# Nanobody mutations at a helical site on Smc

An arginine, long and positively charged, projects from the helical surface that this nanobody faces on the chromosome partition protein Smc from Candidatus Dojkabacteria. All structures and binding changes described here are computed predictions, not experimental observations.

Target sequence: MAGAPQIGQLKSEISSAEKQKGAVSNQRSELQKGISQMQDAISSIGSNITRLRSQLSGQIPPEARKQITDQLSKLNNQRKTLQLRLAKAREQLGQTSEAIKGISAGIAARKSALTRLTGQLTRMPMYNREMGTKKG

Starting nanobody: QVQLQESGGGLVQPGGSLRLSCAASGLTHSRYLPSWYRQAPGKERELVATTIGSGTVSQYADSVKGRFTISRDNAKNTVSLQMNSLKPEDTAVYYCNLMRTSSGTVEEYWGQGTQVTVSS

The two are predicted to dock like this:
Amino acid sequence: MAGAPQIGQLKSEISSAEKQKGAVSNQRSELQKGISQMQDAISSIGSNITRLRSQLSGQIPPEARKQITDQLSKLNNQRKTLQLRLAKAREQLGQTSEAIKGISAGIAARKSALTRLTGQLTRMPMYNREMGTKKG
Amino acid sequence: QVQLQESGGGLVQPGGSLRLSCAASGLTHSRYLPSWYRQAPGKERELVATTIGSGTVSQYADSVKGRFTISRDNAKNTVSLQMNSLKPEDTAVYYCNLMRTSSGTVEEYWGQGTQVTVSS
Repeated sequence: MAGAPQIGQLKSEISSAEKQKGAVSNQRSELQKGISQMQDAISSIGSNITRLRSQLSGQIPPEARKQITDQLSKLNNQRKTLQLRLAKAREQLGQTSEAIKGISAGIAARKSALTRLTGQLTRMPMYNREMGTKKG
Repeated sequence: QVQLQESGGGLVQPGGSLRLSCAASGLTHSRYLPSWYRQAPGKERELVATTIGSGTVSQYADSVKGRFTISRDNAKNTVSLQMNSLKPEDTAVYYCNLMRTSSGTVEEYWGQGTQVTVSS
């Protein structure tokens, strides 16, 4: 029967695409976790910067002023680095989300084709007689 | 007291490979943002690679993309950098960096560095 090899191939392609979707979904979950971690770190750095800047508004010894300005420079550099990493992670997140949409659409299309072909074959007398049951 | 120790540096010919490792001691929490940086003579320290989450998603500098691979082992608190197809331009001191968020603070830790030299 001309349709039986096509049914087997569709099932294989669906199985492969489901595995690929799972892998990309895991990557998306890891990106979401990493984004949350970086957002928390950026927020914490921002709070510390605000606190230290308010200490510069008062009258303070020159040594304390230097310690605060050195720490502010370090915090600002850390924040800049995290903001760049965060922006890249958001871009990667968008890419994984689009990939999942594409894979899901391909799976749905193949499942529809499989249903159509199976229905066509089960109405043929030769198919019912020879093929027996396919694992479902 | 968190301490980071890099290892695996050395001298290698162009096209060769090295694997750097960073072991963290004194770290009681697994939630941190790991990175590798490098500093060539006369240049500013630059970000080379970082990983996000549990280590399945990574970011790389354009100059090393496709050649370097960062990985982490959360259970052992180690971060590694596999460096393939090494070029003389990769010659630098490589530093491990960990950044950890706690309530109202950000903790950042640096290793002492390991030298990588790529030369014929």

Numbering is sequential along each chain rather than by an antibody scheme. At the start, the binder's Ser35, Leu47, Thr50 and Gln59 surround that arginine, target Arg85. CDR2 also covers target Glu30 and Leu31, while CDR3 reaches target Ser44, Asn48 and Gln78. Each round mutates the working design, the best binder so far.

## Round 1: Ser103→Gln + Gly104→Arg

Carrying Ser103→Gln + Gly104→Arg in CDR3, the binder is predicted to bind better than the starting design. Position 103 has no steady target contact before or after, and Arg104 keeps the backbone hydrogen bond that glycine makes to target Asn48. The contacts do not explain the gain. Both mutations are carried forward.

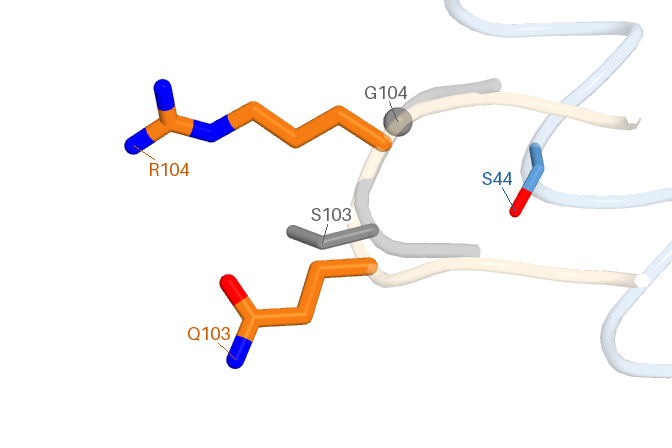
Ser103→Gln + Gly104→Arg near Ser44, with old side chains gray, new ones orange and target residues blue. Each close-up shows one of several predicted models, with close polar atoms joined by dashes; the text counts only contacts that most of the models share.

## Round 2: Ser35→Tyr + Glu108→Leu

For predicted binding, Ser35→Tyr + Glu108→Leu is a large step backward. Ser35 in CDR1 normally hydrogen-bonds to target Arg85, and Glu108 in CDR3 to target Gln78. The mutant cannot be placed reliably on the target, so its contacts are unknown. Tyrosine may crowd the arginine, and leucine's side chain cannot hydrogen-bond. Neither is kept.

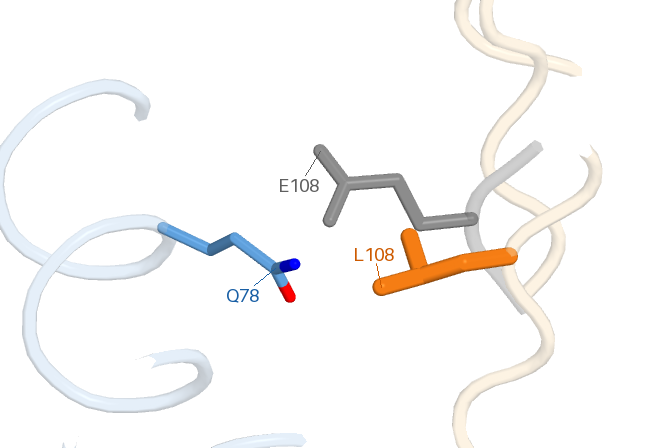
Glu108→Leu beside target Gln78.

## Round 3: Leu33→Phe

If Leu33→Phe is applied in CDR1, binding is expected to go up. Leucine rests against target Gln37, whereas phenylalanine also reaches target Met38 and Ala41. The broader ring probably covers this largely nonpolar patch more completely. Phe33 joins the working design.

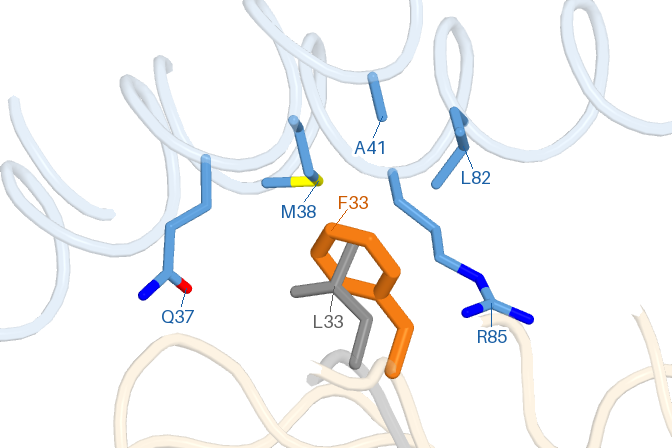
Leu33→Phe with target Gln37, Met38 and Ala41.

## Round 4: Phe33→Leu + Gly53→Ala + Thr105→Ser

With Phe33→Leu + Gly53→Ala + Thr105→Ser, the modelled binder binds far more weakly than the working design. Leu33 has no steady contact where the ring covered target Gln37, Met38 and Ala41. Ala53 in CDR2 presses against target Glu30, and Ser105, like threonine, only grazes target Ser44. Binder backbone hydrogen bonds to target Gln92 and Asn48 disappear. Round 3 suggests that losing the ring contributes, and the set is discarded.

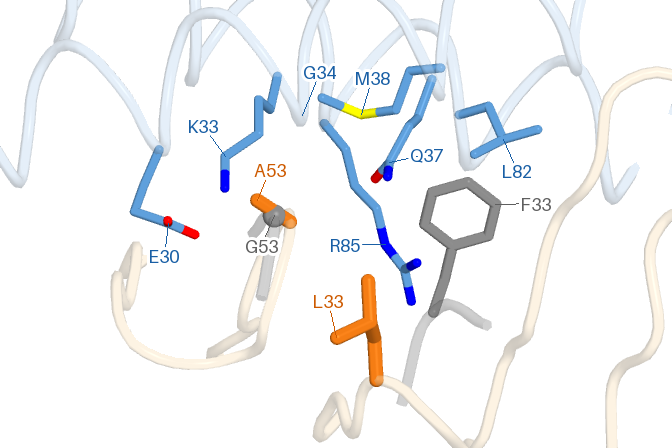
Phe33→Leu + Gly53→Ala with target Glu30, Gly34, Gln37 and Met38.

## Round 5: Gly55→Glu + Thr56→Ile + Ser58→Arg

The predicted consequence of Gly55→Glu + Thr56→Ile + Ser58→Arg in CDR2 is a large loss of binding. Glu55 gives up glycine's faint contact with target Glu30, Ile56 brushes target Gln27 instead of Glu30, and Arg58 retains the backbone hydrogen bond to target Gln92. These small shifts do not explain the loss, though repulsion from Glu30 or reduced loop flexibility might. None is retained.

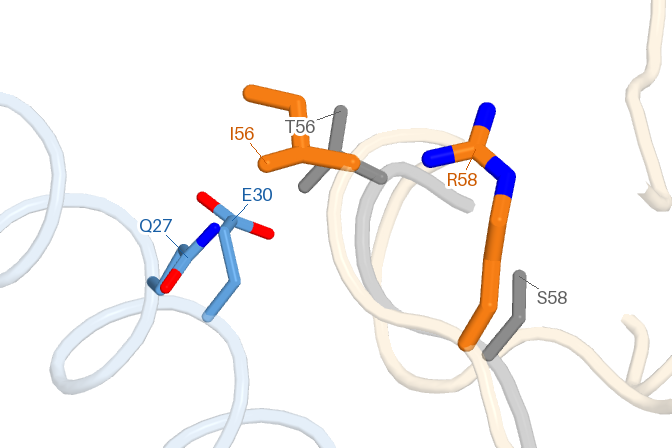
Thr56→Ile + Ser58→Arg with target Gln27 and Glu30.

## Round 6: Phe33→Trp + Ser35→Asp + Gly53→Ile

The predicted effect of Phe33→Trp + Ser35→Asp + Gly53→Ile is much weaker binding. No trustworthy bound arrangement emerges. Phe33 and Ser35 already contact the target, and Gly53 lies close to target Glu30, Gly34 and Gln37, so added bulk or charge may not fit. The cause cannot be isolated, and the working design stands.

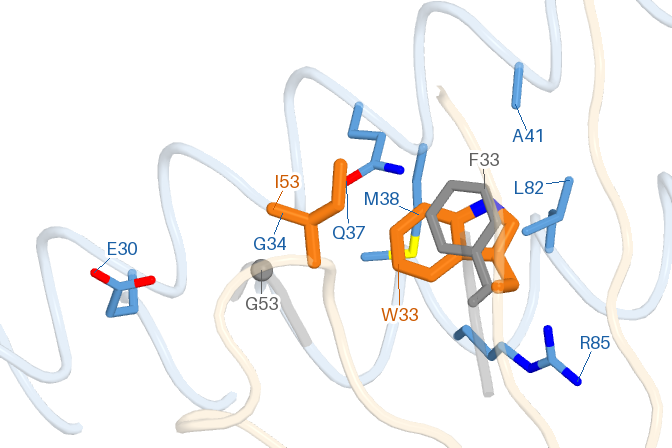
Phe33→Trp + Gly53→Ile with target Gly34, Gln37, Met38 and Ala41.

## Round 7: Ser30→Asn + Ser58→Ala + Thr105→Gly

Carrying Ser30→Asn + Ser58→Ala + Thr105→Gly, the binder improves in predicted binding. Binder position 30 still makes no steady contact, and Ala58 keeps the backbone hydrogen bond to target Gln92. Gly105 turns a marginal contact into a backbone hydrogen bond to target Ser44. The bond to target Asn48 passes from Arg104 to Gln103, while Thr101 loosens from target Ala41. Glycine may let CDR3 settle against the helix, but no mutation can be credited alone. All three are adopted.

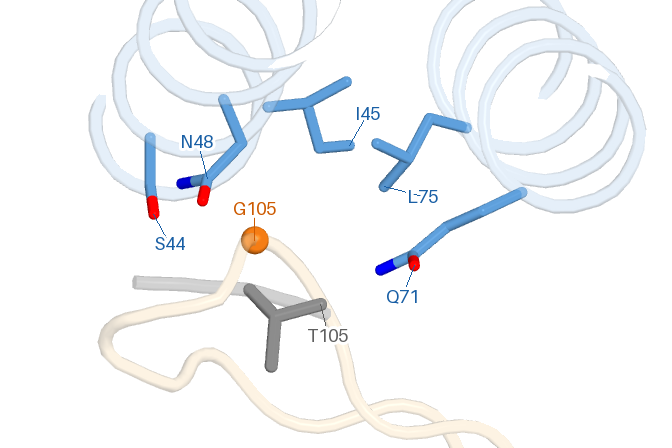
Thr105→Gly with target Ser44, Ile45 and Asn48.

## Round 8: Phe33→Gly

In terms of computed binding, Phe33→Gly is a step backward. Glycine abandons target Gln37, Met38 and Ala41 and only skims target Arg85, from which binder Leu47 and Gln59 lose packing. Binder Tyr32 picks up Ala41, apparently too little to replace the ring. Phe33 stays.

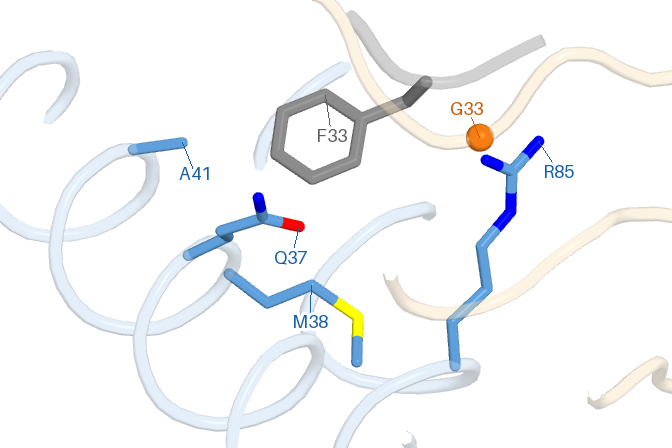
Phe33→Gly with target Gln37, Met38, Ala41 and Arg85.

## Round 9: Met99→Trp

If Met99→Trp is applied in CDR3, predicted binding goes down. Tryptophan keeps methionine's contacts with target Gln78 and Leu82 and adds target Thr81. However, binder Leu47 loses packing and Thr50 its hydrogen bond with target Arg85, and Glu108 loses its bond to Gln78. The rigid indole probably displaces neighbours that flexible methionine accommodates. Met99 remains.

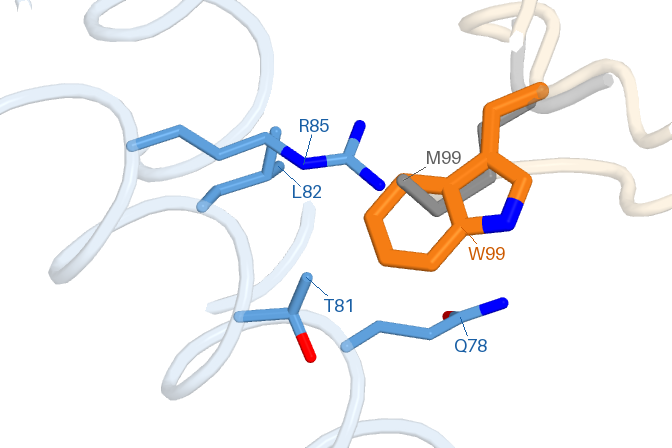
Met99→Trp with target Gln78, Thr81 and Leu82.

## Round 10: Phe33→Asp + Gln103→Arg

With Phe33→Asp + Gln103→Arg, the binder is expected to bind more weakly. Asp33 leaves the patch around target Met38 and forms no salt bridge with target Arg85. Arg103 lies against target Asp40, its backbone bonding to target Ser44 instead of Asn48. Binder Thr51 gains a backbone bond to Arg85, but Tyr37 and Leu47 lose their hold on it. The decline is consistent with the cost of removing the ring, and both mutations are dropped.

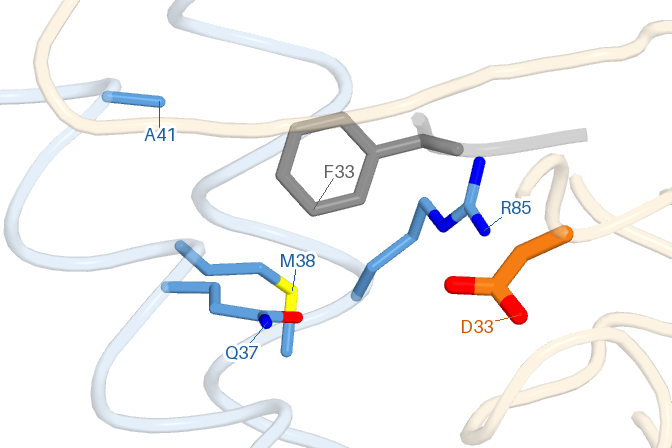
Phe33→Asp with target Gln37, Met38, Ala41 and Arg85.

## Round 11: Ser35→Glu

For complex formation, Ser35→Glu brings a predicted loss. Glutamate replaces serine's hydrogen bond to target Arg85 with a salt bridge, but binder Thr50 loses both its bond and its packing there, and Gln103 releases target Asn48. The arginine's surroundings seem to suit a small, neutral partner here, which also fits rounds 2 and 6. Ser35 is retained.

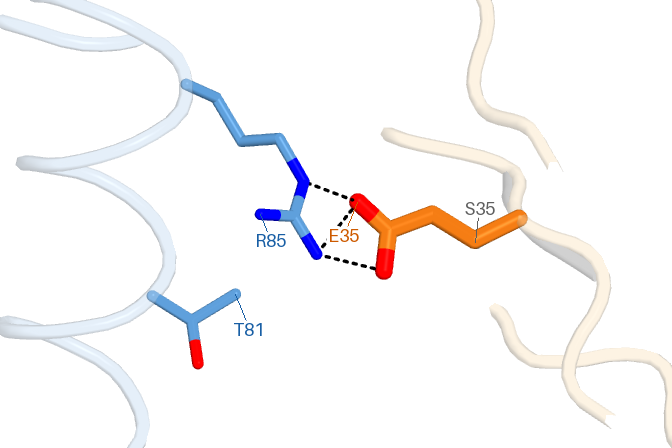
Ser35→Glu with target Thr81 and Arg85.

## Round 12: Thr56→Arg

The expected effect of Thr56→Arg in CDR2 is that binding gets neither stronger nor weaker. Threonine only grazes target Glu30, whereas arginine lies against it, and the backbones of binder residues 55 and 56 hydrogen-bond to it. No salt bridge appears, and the new bonds may merely replace bonds to water. The mutation is not adopted.

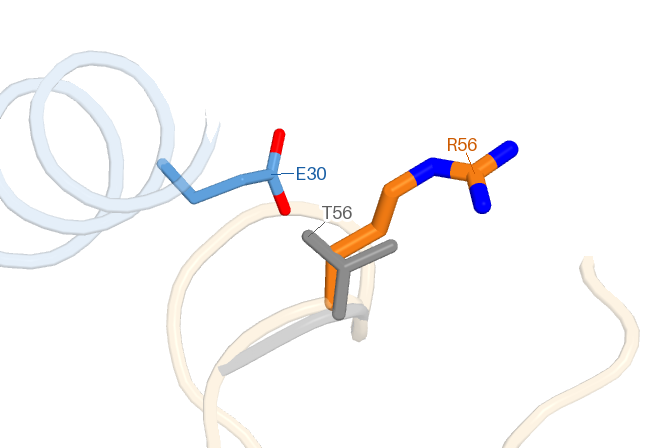
Thr56→Arg beside target Glu30.

## Round 13: Tyr32→Met + Thr56→Arg

Carrying Tyr32→Met + Thr56→Arg, the binder is essentially unchanged in predicted binding. Arg56 repeats its contacts with target Glu30, and CDR1 position 32 has no steady contact as either residue. Comparison with round 12 suggests that methionine makes little difference. The working design is unaltered.

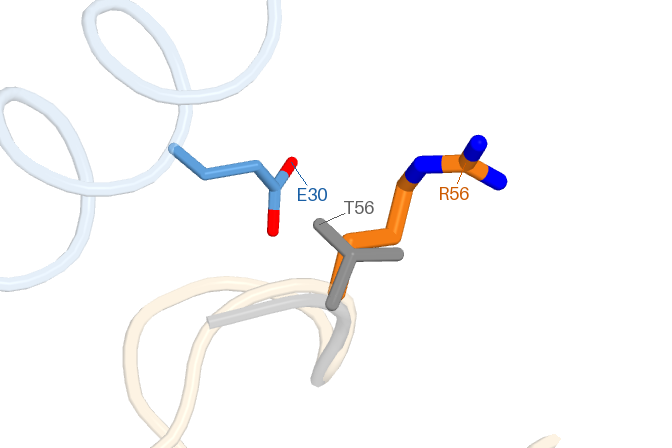
Thr56→Arg with target Glu30 in the double mutant.

## Round 14: Thr101→Leu

In modelled binding, Thr101→Leu in CDR3 is neither a gain nor a loss. Leucine sits against target Ala41, where threonine makes only light contact with Ala41 and Ser44. Alanine's small surface probably offers little extra to bury. Thr101 stays.

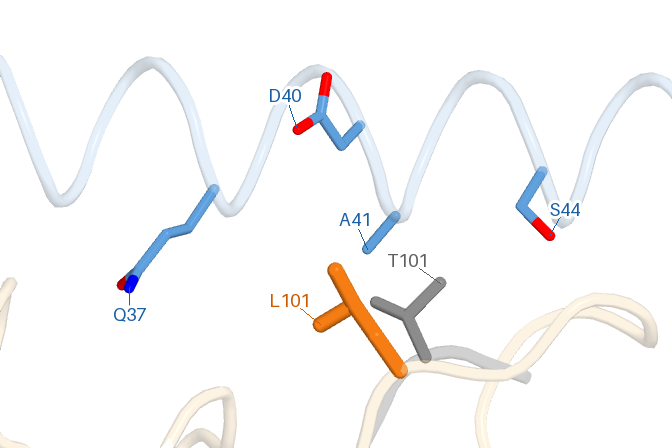
Thr101→Leu with target Ala41 and Ser44.

## Round 15: Phe33→Tyr + Ile52→Phe

If Phe33→Tyr + Ile52→Phe is applied, binding is predicted to fall sharply. Tyr33 hydrogen-bonds to the backbone of target Gln37 but loses target Met38 and Ala41. Phe52 in CDR2 shifts from target Leu31 to Gly34 and Met38, and binder Thr50 loses its bond to target Arg85. The rings may compete for the space beside Met38. Neither is kept.

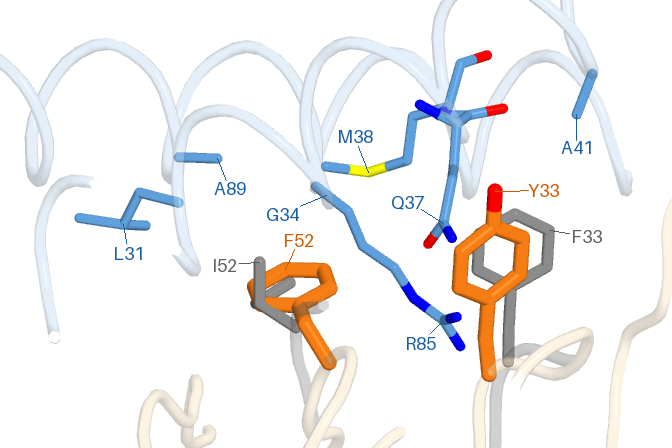
Phe33→Tyr + Ile52→Phe with target Leu31, Gly34, Gln37 and Met38.

## Round 16: Gln103→Ser

With Gln103→Ser, the binder is computed to bind about as strongly as the working design. The backbone hydrogen bond to target Asn48 fades to a light touch, while binder Thr101 regains target Ala41. Either these changes offset each other or glutamine contributes little here. Gln103 remains.

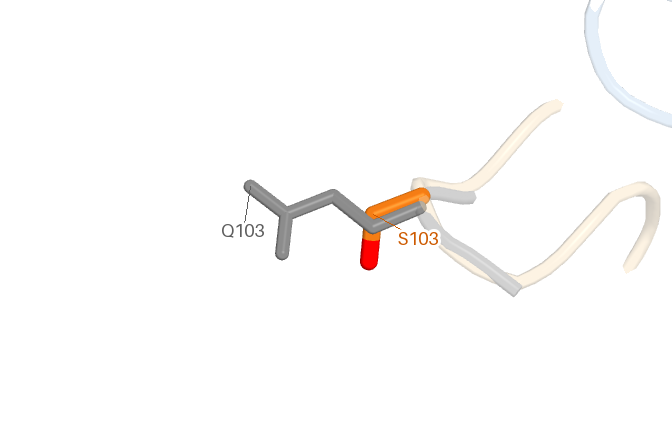
Gln103→Ser, with no target residue close enough to be drawn.

## Round 17: Ile52→Leu + Gln59→Leu + Ser102→Phe

Ile52→Leu + Gln59→Leu + Ser102→Phe produces a large predicted loss of binding. Leu52 trades target Leu31 for Met38. Leu59 contacts target Lys88, Ala89 and Gln92 but cannot reproduce glutamine's hydrogen bonds to Gln92 and the Arg85 backbone. Phe102 loses serine's backbone bond to target Ser44. A new salt bridge from binder Asp62 to Lys88 apparently does not offset the lost polar contacts. The set is discarded.

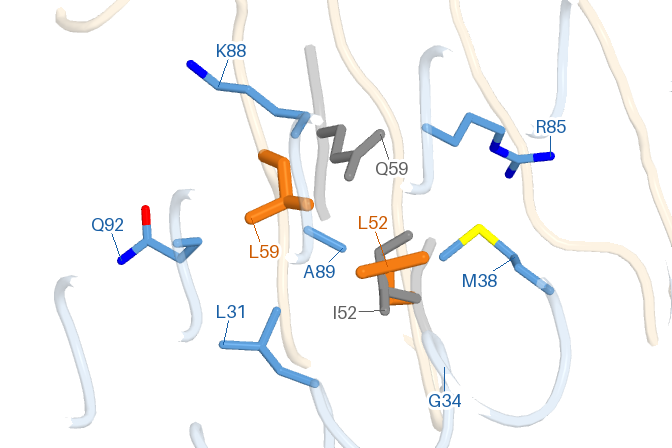
Ile52→Leu + Gln59→Leu with target Leu31, Met38, Arg85, Lys88 and Gln92.

## Final design and site preferences

The best design is that of round 7, carrying Ser30→Asn + Leu33→Phe + Ser58→Ala + Ser103→Gln + Gly104→Arg + Thr105→Gly. It is predicted to bind far better than the start, with a confidently modelled interface.

Final sequence: QVQLQESGGGLVQPGGSLRLSCAASGLTHNRYFPSWYRQAPGKERELVATTIGSGTVAQYADSVKGRFTISRDNAKNTVSLQMNSLKPEDTAVYYCNLMRTSQRGVEEYWGQGTQVTVSS

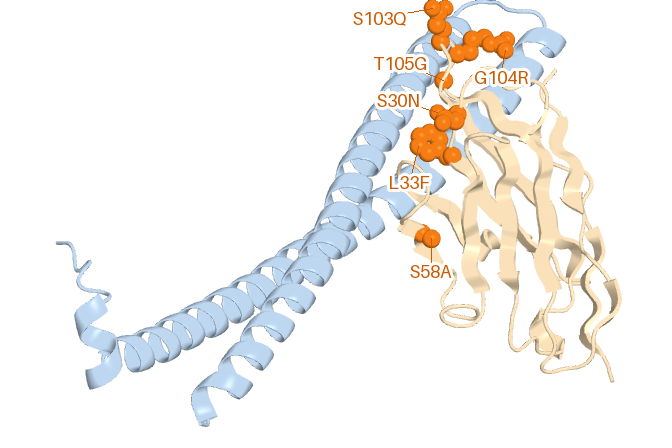
The final complex, with the target pale blue, the binder pale orange and side chains that differ from the start as orange spheres.

The predictions favor phenylalanine at binder position 33, covering target Gln37, Met38 and Ala41, the only gain traced to a single mutation. Around target Arg85, they favor neutral hydrogen-bonding partners (Ser35, Tyr37, Thr50 and Gln59), with Leu47 providing nonpolar support. Flexible Met99 suits target Gln78 and Leu82.

Less directly tested are Ile52 against target Leu31, Ser54 bonding to target Glu30, and Glu108 bonding to target Gln78. The CDR3 backbone meets target Ser44 and Asn48, in a loop with glycine at 105. Binder positions 32, 56, 101 and 103 tolerate some substitution without predicted benefit.

The predictions argue against removing the ring at 33, placing glutamate at 35 or tryptophan at 99, and, more tentatively, enlarging Gly53 or replacing Ile52 or Gln59. An added contact, even a salt bridge, is not favored when it disturbs the existing network around target Arg85.